Designing a minibinder for a type III secretion system protein

An arginine sits on a strand of our target, a type III secretion system protein from Enterobacterales, with leucines from a 92-residue minibinder resting against it. Every structure and every change in binding we discuss is computed, not measured.

The target: MLHLQAQRNLDVFLLKTGIRHYQPQDVLSFTYPDHRLDLAFRFDSLMMSVSVTLALRDDDAFRLLLEKAANAPVSAVLRVYCTQEELGINGVLADTDSAEAWYRLYQTQRSLINFYLNLSV

The starting binder: NKDEAENLIELPKFLAERIRASSGEDDDEEEYLVIILMVVHPDDPEFIEDLIKELKENFEDPDAPFDVEIVEEFNPDSDRSILEIRMYINKK

In silico complex, binder last:
């Protein structure tokens, strides 16, 4: 169960991403037409992952993505990850950070994913 | 530095939990490979060593559902290190 302020932040954040109704829980997953959003609340942190389905990795582009993520204008430390089926960006913020901070992280992660997809064509 | 290590450990745990929760009997692979890259700043070489040690100790737990390999690549031109964490998650 989330703290009241974190629940309010989550409501505001999800509305900005287009989600009006969801079941409150500590781990949430949302599938959009062109990406996946995963949220995990652990202790006093929000962990946010934005990912896309990927059939083929490009190691050079993956390394360039990391460099761009490291220089992104956000306070969160970004991690780039991939699996056999997906590529994603992960970042962690405090659950007391504002919904606007959460949305800026989300927008940054979306932008980084799109950067990678444009390189990999 | 210790707080950064604790936060970094949470990402592989989160991914492992999600992957095991989504696994089905029809999955073609016994293991799921996750590759995580991050930049670490080498202002303190002991910090990098401590971070790597902490990661290995957390993932070498005999009850952990995964194995891990960690590779560090230091770039003296940028004064940065890249940690590559390869996590082998047992789906079964």
């Amino acid at each position: 169960m989330l703290h009241l302020q974190a629940q309010r932040n989550l409501d505001v954040f999800l509305l900005k991403t287009g989600i009006r109704h969801y079941q409150p829980q500590d781990v949430l997953s949302f599938t959009y037409p062109d990406h996946r959003l995963d949220l995990a609340f652990r202790f006093d942190s929000l962990m946010m992952s934005v990912s896309v389905t990927l059939a083929l990795r490009d190691d050079d582009a993956f390394r360039l993505l990391l460099e761009k993520a490291a220089n992104a204008p956000v306070s969160a430390v970004l991690r780039v990850y991939c699996t056999q089926e997906e590529l994603g960006i992960n970042g962690v913020l405090a659950d007391t950070d504002s919904a606007e901070a959460w949305y800026r992280l989300y927008q940054t992660q979306r932008s980084l994913i799109n950067f990678y997809l444009n390189l990999s064509v | 530095n210790k707080d950064e290590a604790e936060n970094l450990i949470e990402l592989p745990k989160f991914l492992a939990e999600r992957i095991r929760a989504s696994s089905g009997e029809d999955d073609d692979e016994e293991e799921y490979l996750v590759i995580i890259l991050m930049v670490v700043h080498p202002d303190d070489p002991e910090f990098i060593e401590d971070l790597i040690k902490e990661l290995k100790e957390n993932f070498e737990d005999p009850d952990a559902p995964f194995d891990v390999e960690i590779v560090e690549e230091f770039n003296p031109d940028s004064d940065r290190s890249i940690l590559e964490i390869r996590m082998y998650i047992n789906k079964k």

The binder lays its first helix across the target's sheet and pairs its first strand with the target's Val80 and Cys82. Each variant mutates the binder and is compared with the reference, the best design so far.

1. Is the R18E variant a stronger binder than the reference? No, it is predicted to be weaker. Arg18, in the binder's first helix, forms salt bridges with the target's Asp38 and Glu86 while sitting near its Arg36. Glutamate reverses this, pairing with Arg36 but facing both acids, whose repulsion probably outweighs the gain.

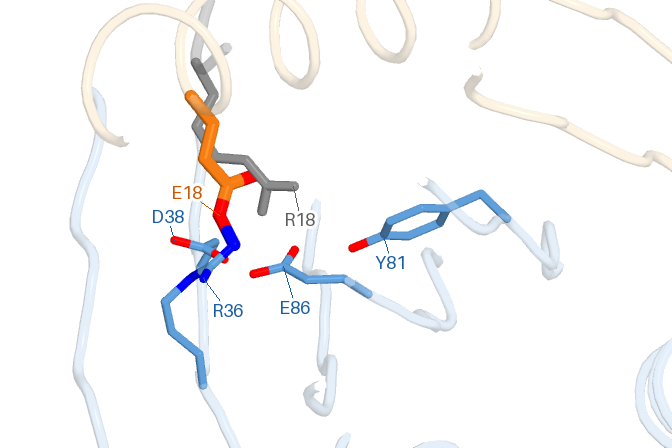
R18E, with the old side chain gray, the new one orange, and target residues Arg36, Asp38, Tyr81 and Glu86 blue. Throughout, dashed lines are the polar contacts of just the one model drawn; some don't hold up in repeat predictions, and the text doesn't count them.

2. What is your best estimate: does E17R strengthen, weaken or preserve binding? It preserves it, by the computed estimate. The binder's neighboring Glu17 loses its salt bridge to the target's Arg42, and arginine finds no lasting partner. That bridge seems dispensable, though the tie gives us no reason to adopt the mutation.

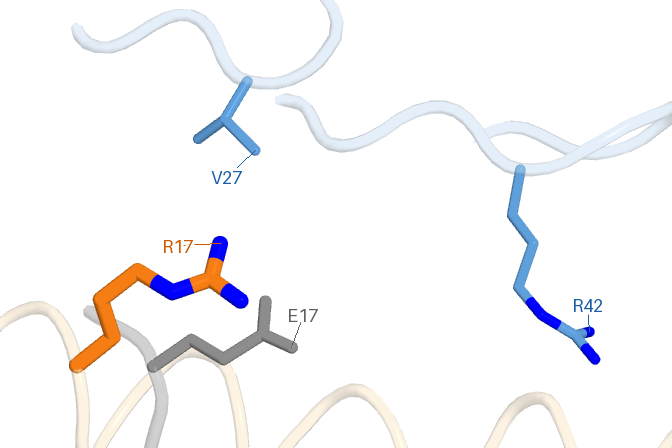
E17R with the target's Val27 and Arg42.

3. Does E73Q improve recognition of the target? No, predicted recognition is about the same. Glu73, on the binder's second strand, pairs with the target's Arg63, whereas neutral glutamine makes no steady contact. Perhaps water competes well enough that this pair is worth little.

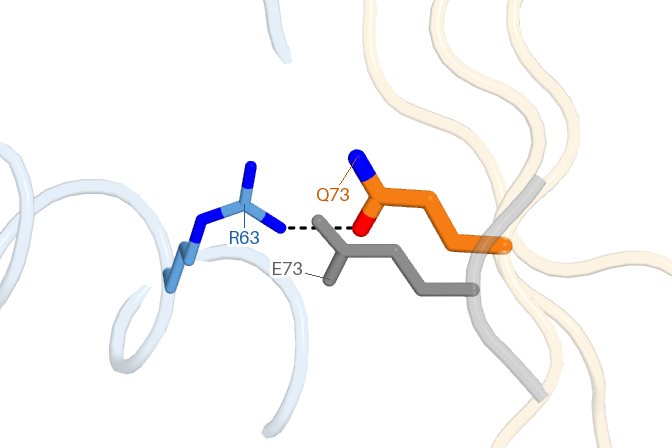
E73Q with the target's Arg63.

4. Does binding survive R18Y intact? No, it weakens in the model. Tyrosine trades arginine's salt bridges for hydrogen bonds to the target's Ser29 and Asp38, and lies against Asp38. The contacts look reasonable, but a bulky, rigid ring may fit this charged patch poorly.

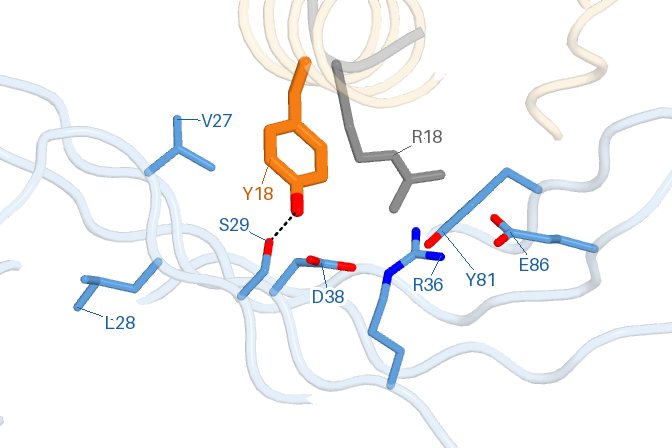
R18Y with target residues including Ser29, Arg36, Asp38 and Glu86.

5. Is the R18A variant worse at binding than the reference? No, it is predicted to be equivalent. Alanine simply touches the target's Asp38, while the binder's Phe14 gains contact with the target's Leu39 and Ser49, and the binder's Glu10 loses its bridge to the target's Arg42. Arg18 stays, but its salt bridges appear optional, so glutamate and tyrosine probably bring penalties of their own.

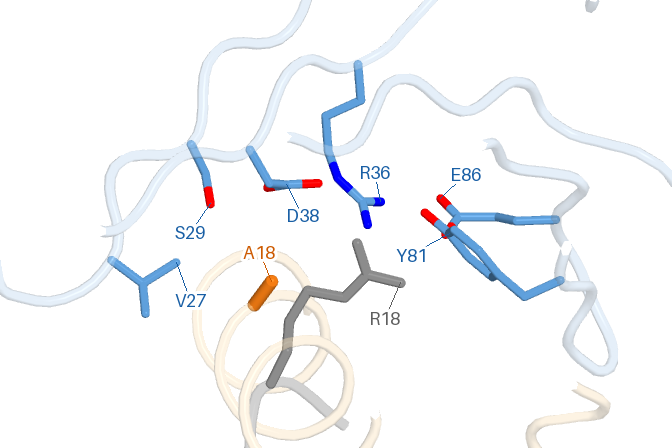
R18A with target residues including Arg36, Asp38 and Glu86.

6. Should we keep or toss L11F? Keep it, since predicted binding improves. Leu11, in the binder's first helix, rests on the target's Arg79 and Asn90. Phenylalanine holds those and also reaches the target's Met47 and Tyr81, suggesting that the ring fills space leucine leaves open. This is our new reference.

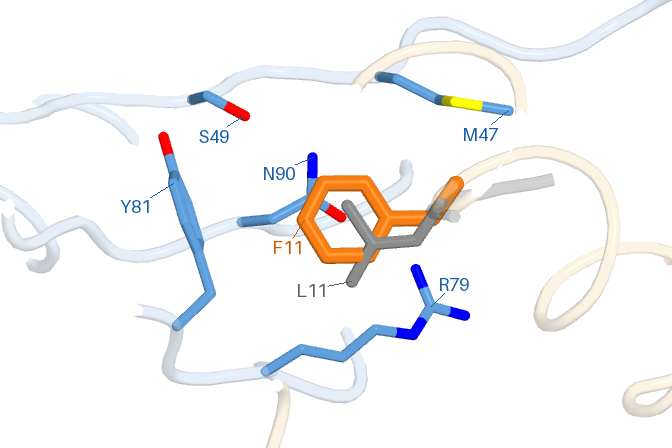
L11F with the target's Met47, Ser49, Arg79, Tyr81 and Asn90.

7. Is the L33I variant a stronger binder than the reference? No, the two are modelled as about equal. This position on the binder's first strand hydrogen-bonds to the target's Gln84 through its backbone. Isoleucine retains that bond and adds some packing on Gln84, too little, apparently, to displace leucine.

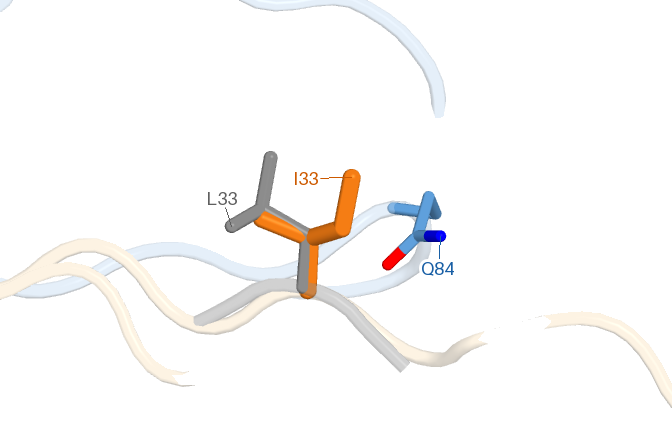
L33I with the target's Gln84.

8. Would you estimate that L37E strengthens, weakens or preserves binding? It weakens it, by this prediction. Leu37, further along the same binder strand, nestles against the target's Phe62, Leu66 and Val80. Glutamate keeps the backbone pairing with Val80 but loses the packing there, and putting a charge among hydrophobic side chains is likely costly.

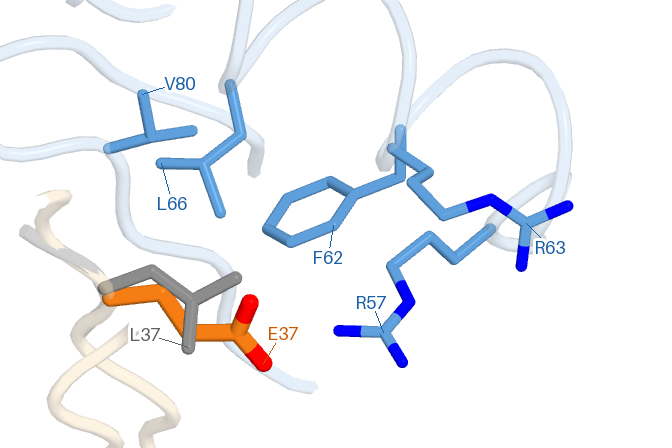
L37E with target residues including Phe62, Leu66 and Val80.

9. Does M38Q improve recognition of the target? Yes, predicted recognition improves. Met38, also on the binder's first strand, leans on the target's Arg79. Glutamine keeps that contact, adds a hydrogen bond to Arg79 and touches the target's Val77. Its amide plausibly suits an arginine better than methionine's sulfur does. The reference now carries L11F+M38Q.

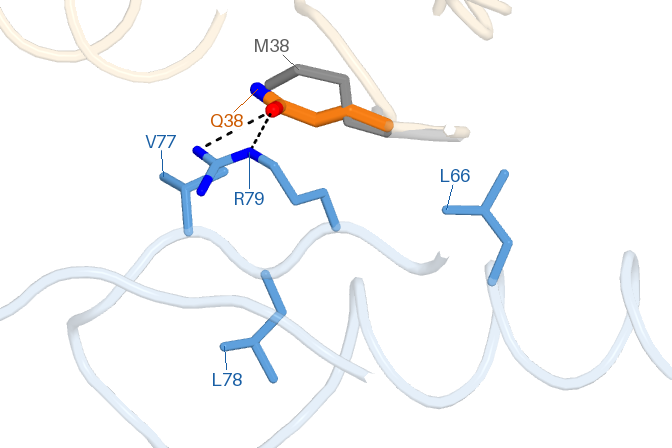
M38Q with the target's Leu66, Val77, Leu78 and Arg79.

10. Does binding come through L33D intact? Yes, intact in the model. Aspartate makes the same backbone hydrogen bond to the target's Gln84 as leucine. With leucine, isoleucine and aspartate all tolerated, the side chain seems to matter little, and we stay with leucine.

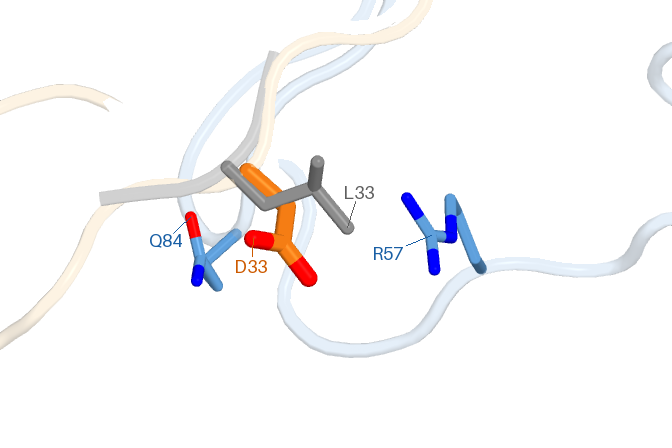
L33D with the target's Arg57 and Gln84.

11. Is the N7Q variant worse at binding than the reference? No, it is predicted to be better. Asn7, in the binder's first helix, touches only the target's Val92. Glutamine, one carbon longer, also lies against the target's Arg79 and hydrogen-bonds to it, so reach is the likely advantage. The reference becomes N7Q+L11F+M38Q.

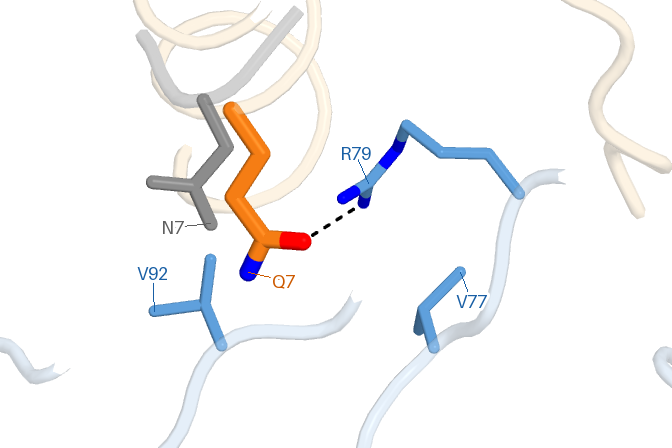
N7Q with the target's Val77, Arg79 and Val92.

12. Do we keep or toss E10K? Toss it, because predicted binding is far worse. Glu10, in the binder's first helix, bridges to the target's Arg42, but with lysine no reliable bound arrangement emerges, so we cannot read new contacts. Since R18A loses this bridge harmlessly, repulsion between lysine and Arg42 is the likelier cause.

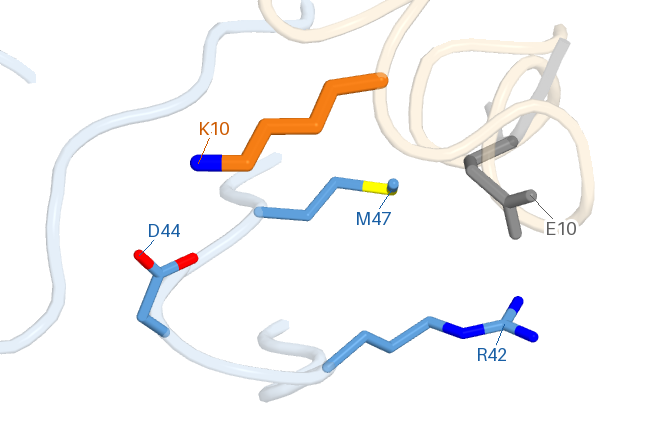
E10K overlaid on the reference's pose, with the target's Arg42, Asp44 and Met47.

13. Is the S22E variant a stronger binder than the reference? No, it is computed to be equivalent. Ser22, late in the binder's first helix, has no steady partner, and glutamate gains a salt bridge to the target's Arg36. The attraction may only repay the cost of shedding water, and serine remains.

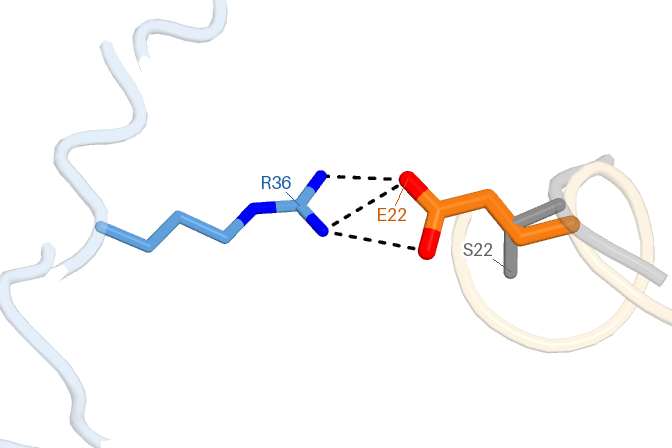
S22E with the target's Arg36.

14. By your best estimate, does L8F strengthen, weaken or preserve binding? It weakens it greatly, by the computed estimate. Leu8, in the binder's first helix, now only grazes the target's Arg79. Phenylalanine settles against that arginine, while the binder's Gln7 loses both its hydrogen bond and its packing there. The ring seems to crowd out a better partner.

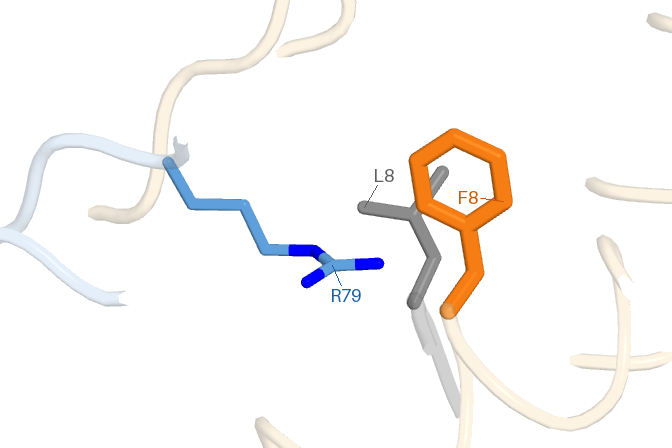
L8F with the target's Arg79.

15. Does E72V improve recognition of the target? No, predicted recognition worsens sharply. Neither glutamate nor valine at this position on the binder's second strand makes steady contact with the target. Small shifts occur elsewhere, such as the binder's Ile35 losing its packing on the target's Cys82, but they do not explain so large a drop.

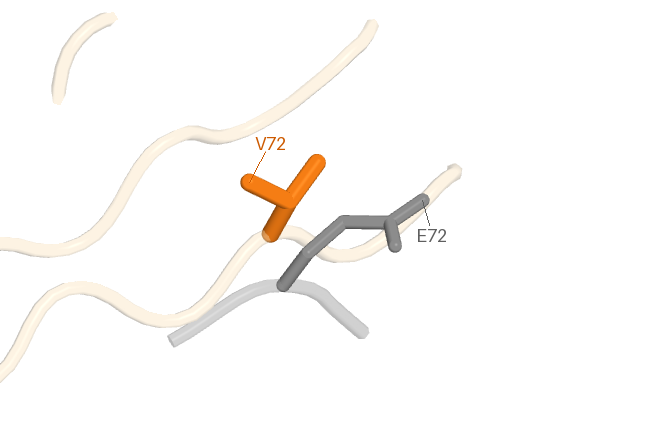
E72V, with no target residue near enough to draw.

16. Does binding survive Q7M intact? No, it is expected to weaken. Methionine keeps contact with the target's Val92 but leaves its Arg79 for its Phe43 and Met47. Both asparagine and methionine lack glutamine's hydrogen bond to Arg79 and both fare worse, which suggests that this position needs length and a polar tip together.

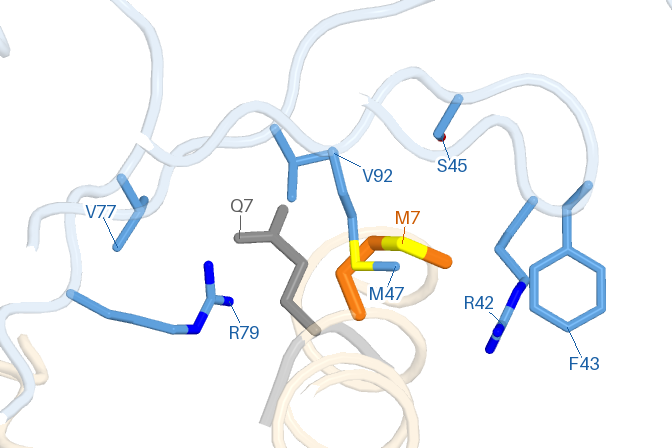
Q7M with target residues including Phe43, Met47, Arg79 and Val92.

17. Is the R80Y variant worse at binding than the reference? Yes, far worse in the prediction. Arg80, on the binder's third strand, forms a salt bridge with the target's Glu67, which tyrosine merely rests against. The binder's Gln7 and Ile36 also lose packing on the target's Arg79, so the damage may combine a lost charge pair with a wider shift.

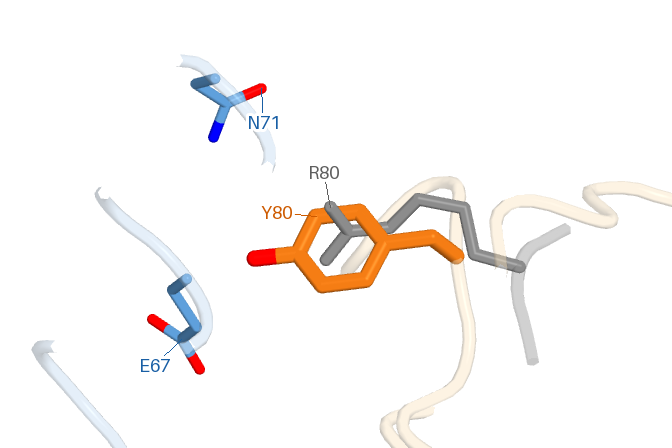
R80Y with the target's Glu67 and Asn71.

The best design overall is N7Q+L11F+M38Q, predicted to bind far better than the start, with a confidently modelled interface.

Its sequence: NKDEAEQLIEFPKFLAERIRASSGEDDDEEEYLVIILQVVHPDDPEFIEDLIKELKENFEDPDAPFDVEIVEEFNPDSDRSILEIRMYINKK

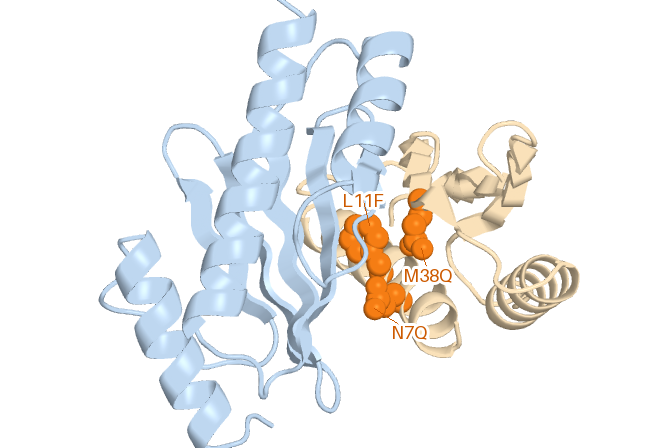
The final complex, with the target pale blue, the binder pale orange, and the side chains that differ from the start as orange spheres.

So what does this target want? The predictions favor building around its Arg79, which every adopted mutation touches: glutamines at binder positions 7 and 38 to hydrogen-bond with it, and phenylalanine at 11 to pack across it and the target's Met47 and Tyr81. They favor a binder strand paired with the target's Val80 and Cys82, with hydrophobic Leu37 facing the target's Phe62 and Leu66. The binder's Phe14 and Val39 also pack at the interface, though neither is tested here.

Among the binder's charges, the predictions favor keeping Glu10 opposite the target's Arg42 and Arg80 opposite its Glu67, while binder positions 17, 22, 33 and 73 tolerate the changes tried. They argue against a positive charge at 10, an acid at 18 or 37, a ring at 8, 18 or 80, methionine at 7 and, for reasons unclear, valine at 72.